Designing a nanobody against a helix-turn-helix protein from Bacteroidota

This site on an HTH domain-containing protein from Bacteroidota mixes greasy and charged side chains across helices and loops. A binder must cover the nonpolar surface without stranding polar groups that would otherwise bond to water. Every structure and binding outcome described here is computed, not measured.

Target sequence: MSNNSISKLDYLNQLIRTKATGSPERLAKKMAVCKRSVFSYLDILRELGAKIAYDQYKKTYYYEEAGTFNFKFQKES

Starting nanobody: QVQLVETGGGLVQPGGSLRLSCTASGFTSDYENATWYRQAPGKQRELVAVILLKDGGSNYTDSVRGRFTISRDNTKNMVYLQMNSLKPEDTAVYYCNVDLNDSWGQGTQVTVSS

Predicted complex (target, then binder):
Amino acid sequence: MSNNSISKLDYLNQLIRTKATGSPERLAKKMAVCKRSVFSYLDILRELGAKIAYDQYKKTYYYEEAGTFNFKFQKES
Amino acid sequence: QVQLVETGGGLVQPGGSLRLSCTASGFTSDYENATWYRQAPGKQRELVAVILLKDGGSNYTDSVRGRFTISRDNTKNMVYLQMNSLKPEDTAVYYCNVDLNDSWGQGTQVTVSS
């Protein structure tokens, strides 16, 4: 990607979907946040219904059930 | 540095509606997301909704999906939570946040009771 124009939450969702997060430390660098914030963003996705696990062998977070999140603009009534 | 002020809470009957507002002093276009959380007595603070400030994309927890709407007014630097079809289990102090900052406002009390 040419730059990080997408939100950190969308970026995190994409990395988890593609099993490309890396370790928590590496994920923090990718997102340009501290490691504490990585856990907070993961918690947001979990509270939105995602089941997220960590694969220690592959060094990646992944969704335990097939799925994704969509953050779509909602038209105001 | 960021000061968050929540308003719009109150006492309402089941099935009623309320609109919560969030202002942040020092609010800038650099923030990427805004969130609403709530905390009932004796419970942990829980997420309610999130909005991506760049494009307005939003998502909700299952307990409020279809009843609550998070939104932003770009001209006033405000974030809102429209709460419809309120239930007694929605009773809580509601808090907003931006970019999951460590400081919280005082919150606004929502009480749903007959």
């Amino acid at each position: 990607m040419s730059n990080n124009s997408i939100s950190k939450l969308d970026y995190l969702n994409q990395l988890i979907r593609t099993k490309a997060t890396g370790s928590p430390e590496r994920l923090a660098k990718k997102m340009a946040v501290c490691k504490r914030s990585v856990f907070s963003y993961l918690d947001i996705l979990r509270e939105l219904g995602a089941k997220i696990a960590y694969d220690q062998y592959k060094k990646t977070y992944y969704y335990e059930e097939a799925g994704t999140f969509n953050f779509k603009f909602q038209k105001e009534s | 540095q960021v000061q968050l002020v929540e308003t719009g809470g109150g006492l309402v009957q089941p099935g009623g509606s309320l609109r919560l507002s969030c202002t942040a002093s020092g609010f800038t276009s650099d923030y990427e997301n805004a969130t609403w959380y709530r905390q009932a007595p004796g419970k942990q603070r829980e997420l309610v909704a999130v909005i991506l400030l760049k494009d307005g994309g939003s998502n909700y927890t299952d307990s409020v999906r279809g009843r609550f709407t998070i939104s932003r007014d770009n001209t006033k630097n405000m974030v809102y939570l429209q709460m419809n079809s309120l239930k007694p289990e929605d009773t809580a102090v509601y808090y907003c946040n931006v970019d999951l900052n460590d400081s919280w406002g005082q919150g606004t009390q929502v009480t749903v009771s007959s």

Residues are numbered sequentially along each chain, not by an antibody scheme. Mutations always belong to the binder, and each round begins from the running best.

Initially, binder Glu32 in CDR1 forms a salt bridge with target Lys8, and Asn33 hydrogen-bonds to target Tyr41. In CDR2, Leu52 lies against target Ser7, Leu9 and Phe71. Framework Leu47 meets target Ile44, Glu47 and Leu48. In CDR3, Leu100 covers target Ser40, Tyr41 and Ile44, while Asp102 pairs with target Arg36.

Round 1 combines p.Glu32Asp and p.Gly57Leu, and predicted affinity falls sharply. Aspartate shortens the acid that reached target Lys8, while leucine adds bulk in CDR2 beside target Phe71, Lys72 and Phe73. No reliable complex emerges, so the cause is unclear.

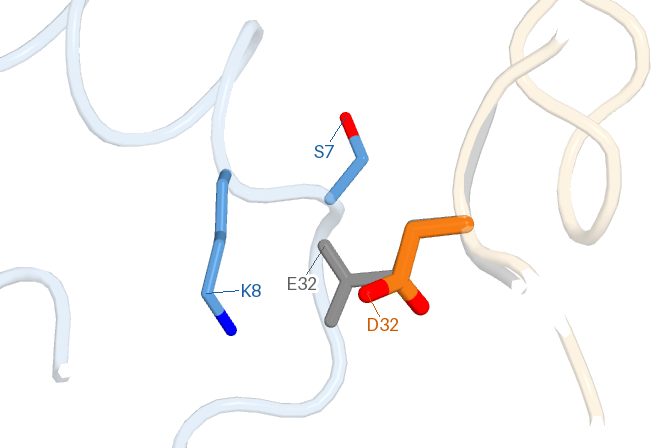
Mutation p.Glu32Asp, overlaid on the earlier pose near target Ser7 and Lys8, with the old side chain gray, the new one orange and target residues blue. Each close-up shows one of several predicted models, with close polar atoms joined by dashes; some don't hold up in repeat predictions, and the text doesn't count them.

Round 2 pairs p.Glu32Asp with p.Leu100Tyr and is predicted to improve binding. The salt bridge to target Lys8 gives way to hydrogen bonds from Asp32 to the backbone of target Lys8 and Leu9. Tyr100 keeps only target Ser40. The binder shifts, bringing its Val50 against target Leu48 and Phe73. Neither mutation can be credited alone, and both enter the running best.

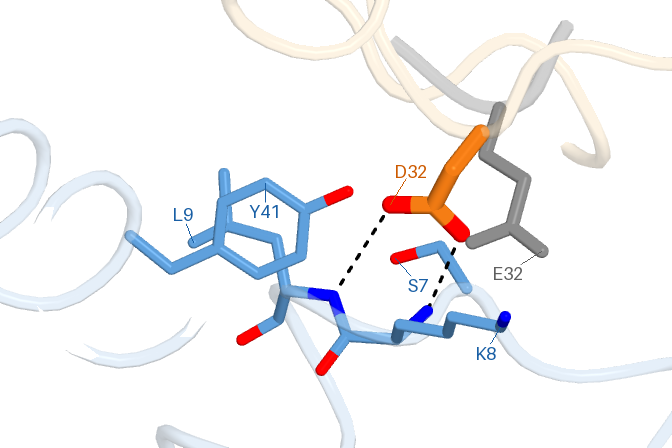
Mutation p.Glu32Asp beside target Ser7, Lys8, Leu9 and Tyr41.

In round 3, p.Asn33Tyr and p.Leu52Ile greatly diminish predicted binding. Asn33 only grazes target Leu9 and Tyr41, whereas Leu52 nestles against target Ser7, Leu9, Asp10 and Phe73. Isoleucine's earlier branch or tyrosine's large polar ring may fit badly, but the variant's placement is too uncertain to tell.

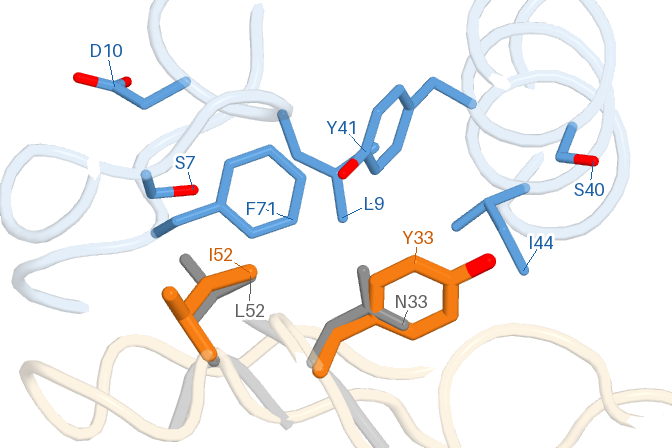
Mutations p.Leu52Ile and p.Asn33Tyr among target Ser7, Leu9, Asp10 and Tyr41.

Round 4 tests p.Asn59Arg alone, and predicted affinity falls steeply. This CDR2 asparagine rests on target Leu48 and Phe73 and hydrogen-bonds to the target's Lys72 backbone. Arginine yields no dependable model, perhaps because a long, charged chain suits this largely nonpolar spot poorly.

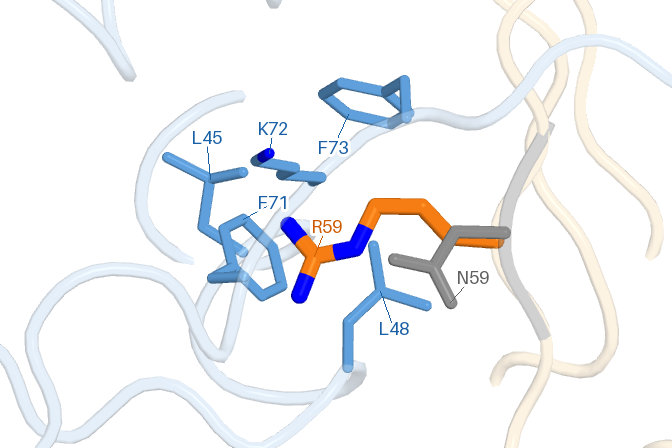
Mutation p.Asn59Arg, overlaid on the earlier pose near target Leu48, Lys72 and Phe73.

Round 5 brings p.Asp32Glu and p.Ser58Thr, which are predicted to impair binding severely. Both positions bond to the target's main chain, Asp32 at Lys8 and Leu9, and CDR2 Ser58 at Gln74. An extra carbon at either could disturb that geometry, though no trustworthy structure shows how.

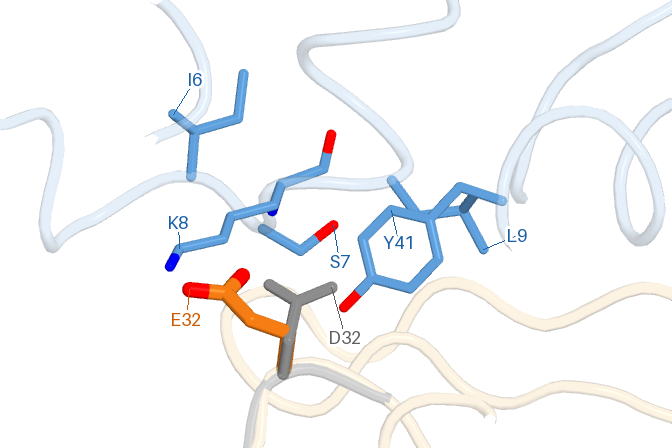
Mutation p.Asp32Glu, overlaid on the earlier pose near target Ser7, Lys8 and Leu9.

With p.Asn33Phe and p.Gly57Leu in round 6, predicted affinity rises. Two marginal contacts become substantial: Phe33 settles against target Leu9, Tyr41 and Ile44, and Leu57 against target Phe71, Lys72 and Phe73. The binder shifts again, moving Ser58's backbone pairing from target Gln74 to Lys72. Burial of nonpolar surface plausibly explains the gain, and both mutations are kept. Asp32 and Leu57, unsuccessful together in round 1, now coexist, so their surroundings seem to matter.

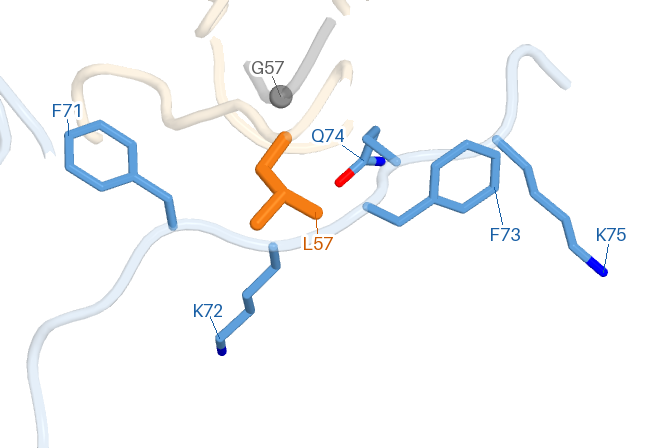
Mutation p.Gly57Leu beside target Phe71, Lys72 and Phe73.

Round 7 introduces p.Phe33Gln and p.Asn59Pro, and predicted binding is much diminished, with no credible docking. Glutamine puts a polar amide where the ring covered target Leu9, Tyr41 and Ile44. Proline constrains the chain and cannot donate a hydrogen bond, whereas Asn59 now bonds to the target's Asn70 backbone. Either could be responsible.

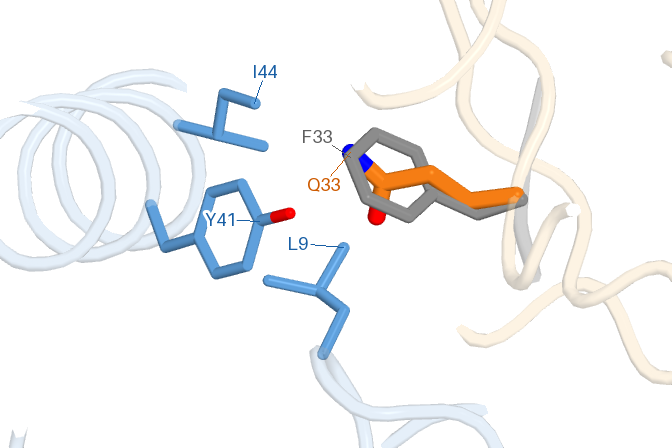
Mutation p.Phe33Gln, overlaid on the earlier pose near target Leu9, Tyr41 and Ile44.

In round 8, p.Phe33Leu alone is predicted to impair binding greatly. Leucine still reaches target Leu9 but loses Tyr41 and Ile44, and binder Tyr60 leaves target Gln74. Hydrophobicity alone appears insufficient here: the broad ring spans a patch that leucine cannot.

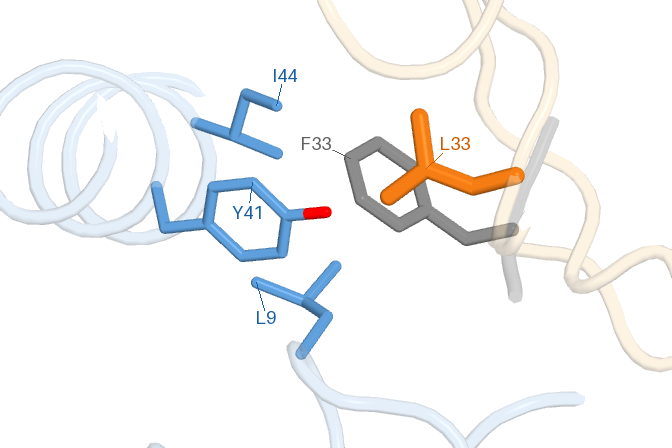
Mutation p.Phe33Leu facing target Leu9, Tyr41 and Ile44.

Round 9 applies p.Leu52Phe and p.Leu57Lys, and predicted affinity falls far below the running best. Both leucines touch target Phe71. A ring at 52 may crowd target Ser7 and Leu9, and lysine at 57 brings charge to an aromatic surface. Without a reliable complex, these remain guesses.

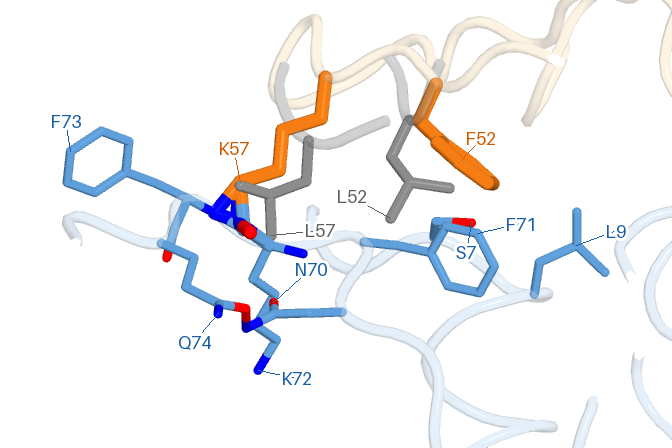
Mutations p.Leu52Phe and p.Leu57Lys near target Ser7, Leu9, Phe71 and Phe73.

The pair in round 10, p.Lys54Ser and p.Leu57Gly, is predicted to diminish binding. In CDR2, Lys54 bonds to the target's Asn4 backbone and leans on target Ile6, but serine only skims that loop. Glycine gives up Leu57's packing on target Phe71 through Phe73. New contacts from binder Asp55 to target Phe73 and binder Ser58 to target Gln74 apparently do not compensate.

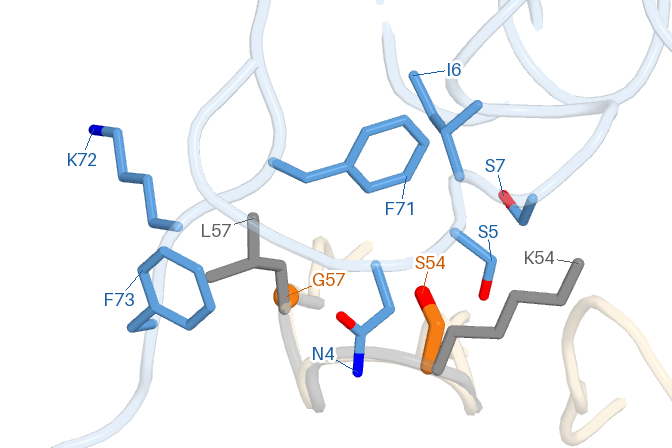
Mutations p.Lys54Ser and p.Leu57Gly near target Asn4, Ile6, Phe71 and Phe73.

Round 11 tries p.Asp32Ile with p.Leu57Thr, and predicted affinity falls markedly, leaving the binder's position unresolved. Isoleucine removes the acid beside target Ser7 and Lys8, while threonine offers target Phe71 and Phe73 less nonpolar surface. Their effects cannot be separated.

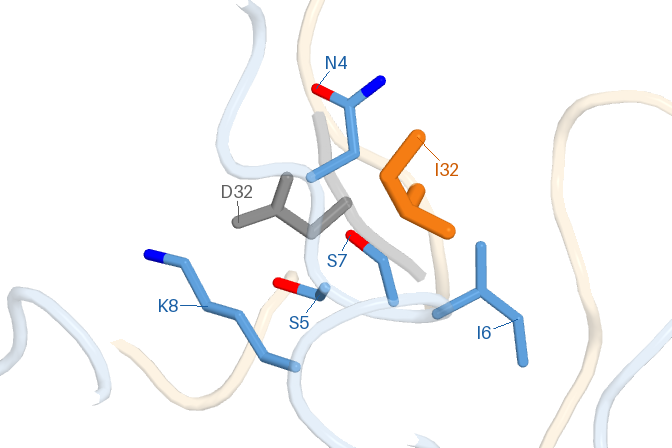
Mutation p.Asp32Ile near target Ile6, Ser7 and Lys8.

In round 12, p.Asp32Asn and p.Leu52Val are predicted to impair binding heavily. Asparagine keeps aspartate's shape but drops its charge near target Lys8, and valine may fall short of target Leu9 and Phe71. No convincing structure settles which matters.

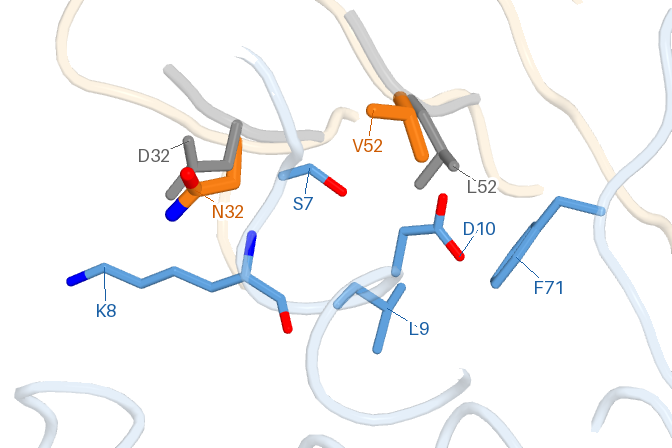
Mutations p.Leu52Val and p.Asp32Asn, overlaid on the earlier pose near target Lys8, Leu9 and Phe71.

Round 13 installs p.Ser58Tyr and p.Asn59Phe, and predicted affinity falls a long way. The original small residues bond to the target's backbone at Lys72 and Asn70, respectively. Adjacent rings might prise the chains apart, although the variant cannot be placed with any certainty.

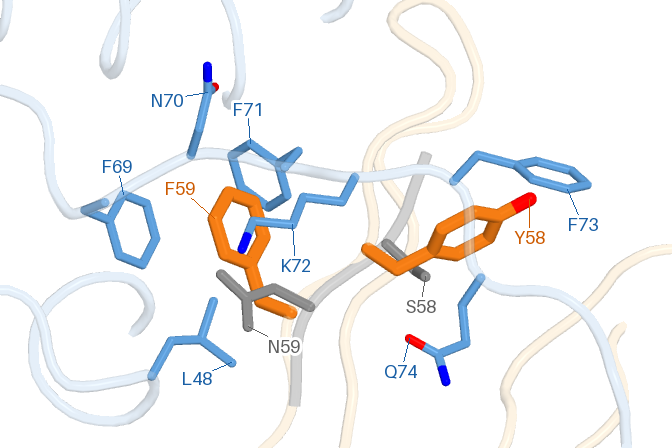
Mutations p.Asn59Phe and p.Ser58Tyr, overlaid on the earlier pose near target Leu48, Asn70, Phe71 and Lys72.

Round 14 makes the single mutation p.Asn59Ala, which sharply diminishes predicted binding and gives no dependable complex. Alanine is unlikely to crowd anything, so the loss suggests that Asn59 contributes actively, through packing on target Leu48 and Phe71, bonding to the target's Asn70 backbone, or both.

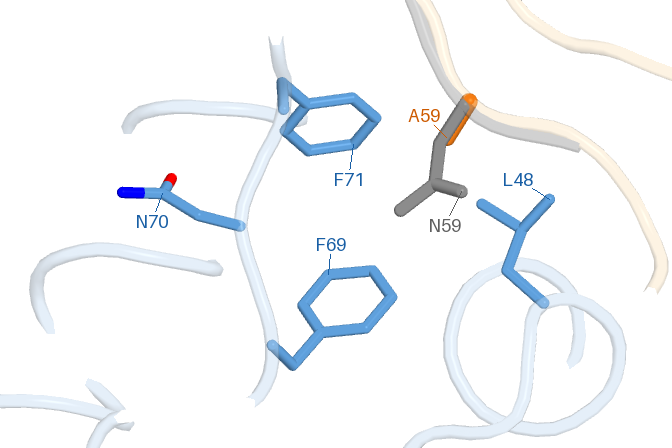
Mutation p.Asn59Ala, overlaid on the earlier pose near target Leu48, Asn70 and Phe71.

Round 15 joins p.Asp32Glu to p.Asp102Asn, and predicted binding is badly impaired. The acid beside target Lys8 lengthens, and the charge that paired with target Arg36 disappears. Losing that salt bridge is a plausible cause, but the model is unreliable and neither mutation is isolated.

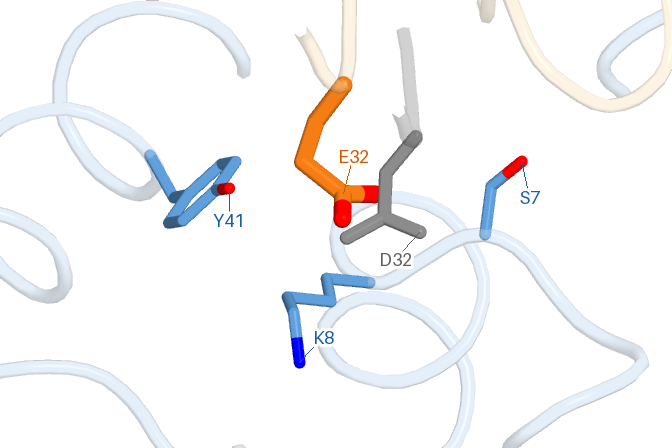
Mutation p.Asp32Glu near target Ser7, Lys8 and Tyr41.

In round 16, p.Tyr100Leu is predicted to boost binding. Tyrosine rests only on target Ser40, while the restored leucine also reaches target Ile44, probably fitting the helix surface more closely. It joins the running best. The result hints that tyrosine was not the source of the gain in round 2, though the surroundings have since changed.

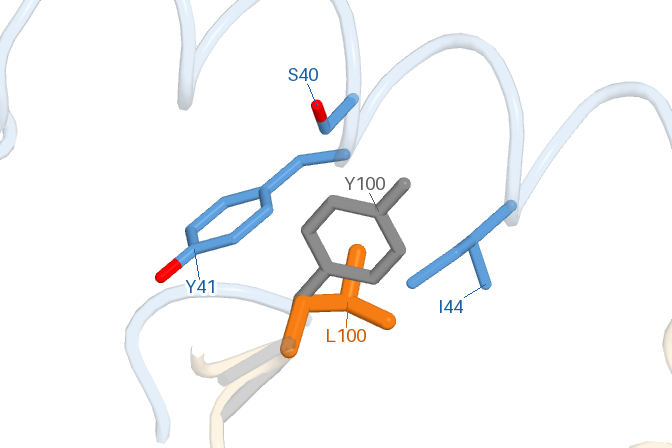
Mutation p.Tyr100Leu beside target Ser40, Tyr41 and Ile44.

Round 17 tests p.Ser58Val, and predicted affinity is essentially unchanged. Valine keeps the backbone pairing with target Lys72, trading serine's additional hydrogen bond for contact with target Gln74. Binder Arg19 loses its salt bridge to target Glu76. The hydroxyl appears dispensable, but with no clear gain, serine stays.

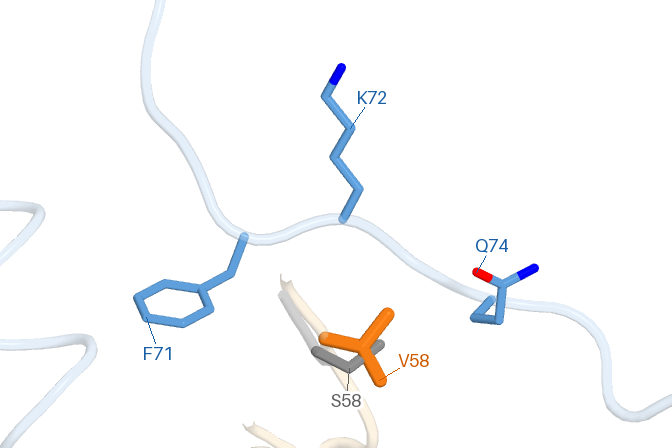
Mutation p.Ser58Val beside target Phe71, Lys72 and Gln74.

The best design overall comes from round 16 and carries p.Glu32Asp, p.Asn33Phe and p.Gly57Leu. Its interface is modelled with confidence, and its predicted affinity is far above that of the start.

Final nanobody: QVQLVETGGGLVQPGGSLRLSCTASGFTSDYDFATWYRQAPGKQRELVAVILLKDGLSNYTDSVRGRFTISRDNTKNMVYLQMNSLKPEDTAVYYCNVDLNDSWGQGTQVTVSS

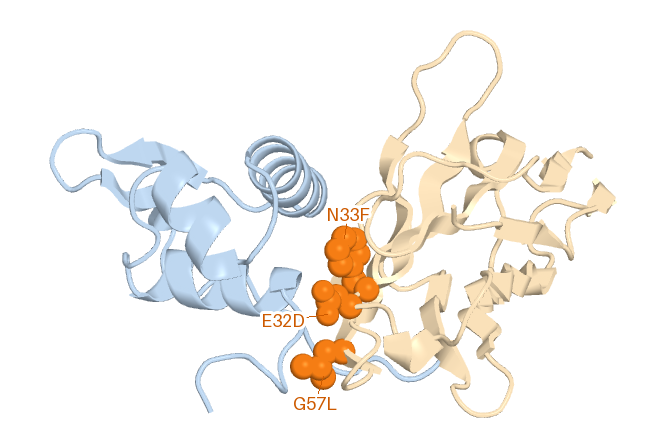
The final complex, with the target pale blue, the binder pale orange and side chains that differ from the start as orange spheres.

The predictions favor a binder that covers this target's nonpolar surface with closely fitted side chains. They most clearly support phenylalanine at 33, across target Leu9, Tyr41 and Ile44; leucine at 100, against target Ser40 and Ile44; and asparagine at 59, between target Leu48 and the Asn70 backbone. Leucines at 52 and 57, both meeting target Phe71, and aspartate at 32, beside target Lys8, are also favored, though that evidence comes from paired mutations. Position 58 pairs with the target's Lys72 backbone and accepts serine or valine. The predictions argue against shrinking the ring at 33, placing arginine or alanine at 59, and choosing tyrosine at 100, and more tentatively against reshaping Leu52 or making position 57 small or polar.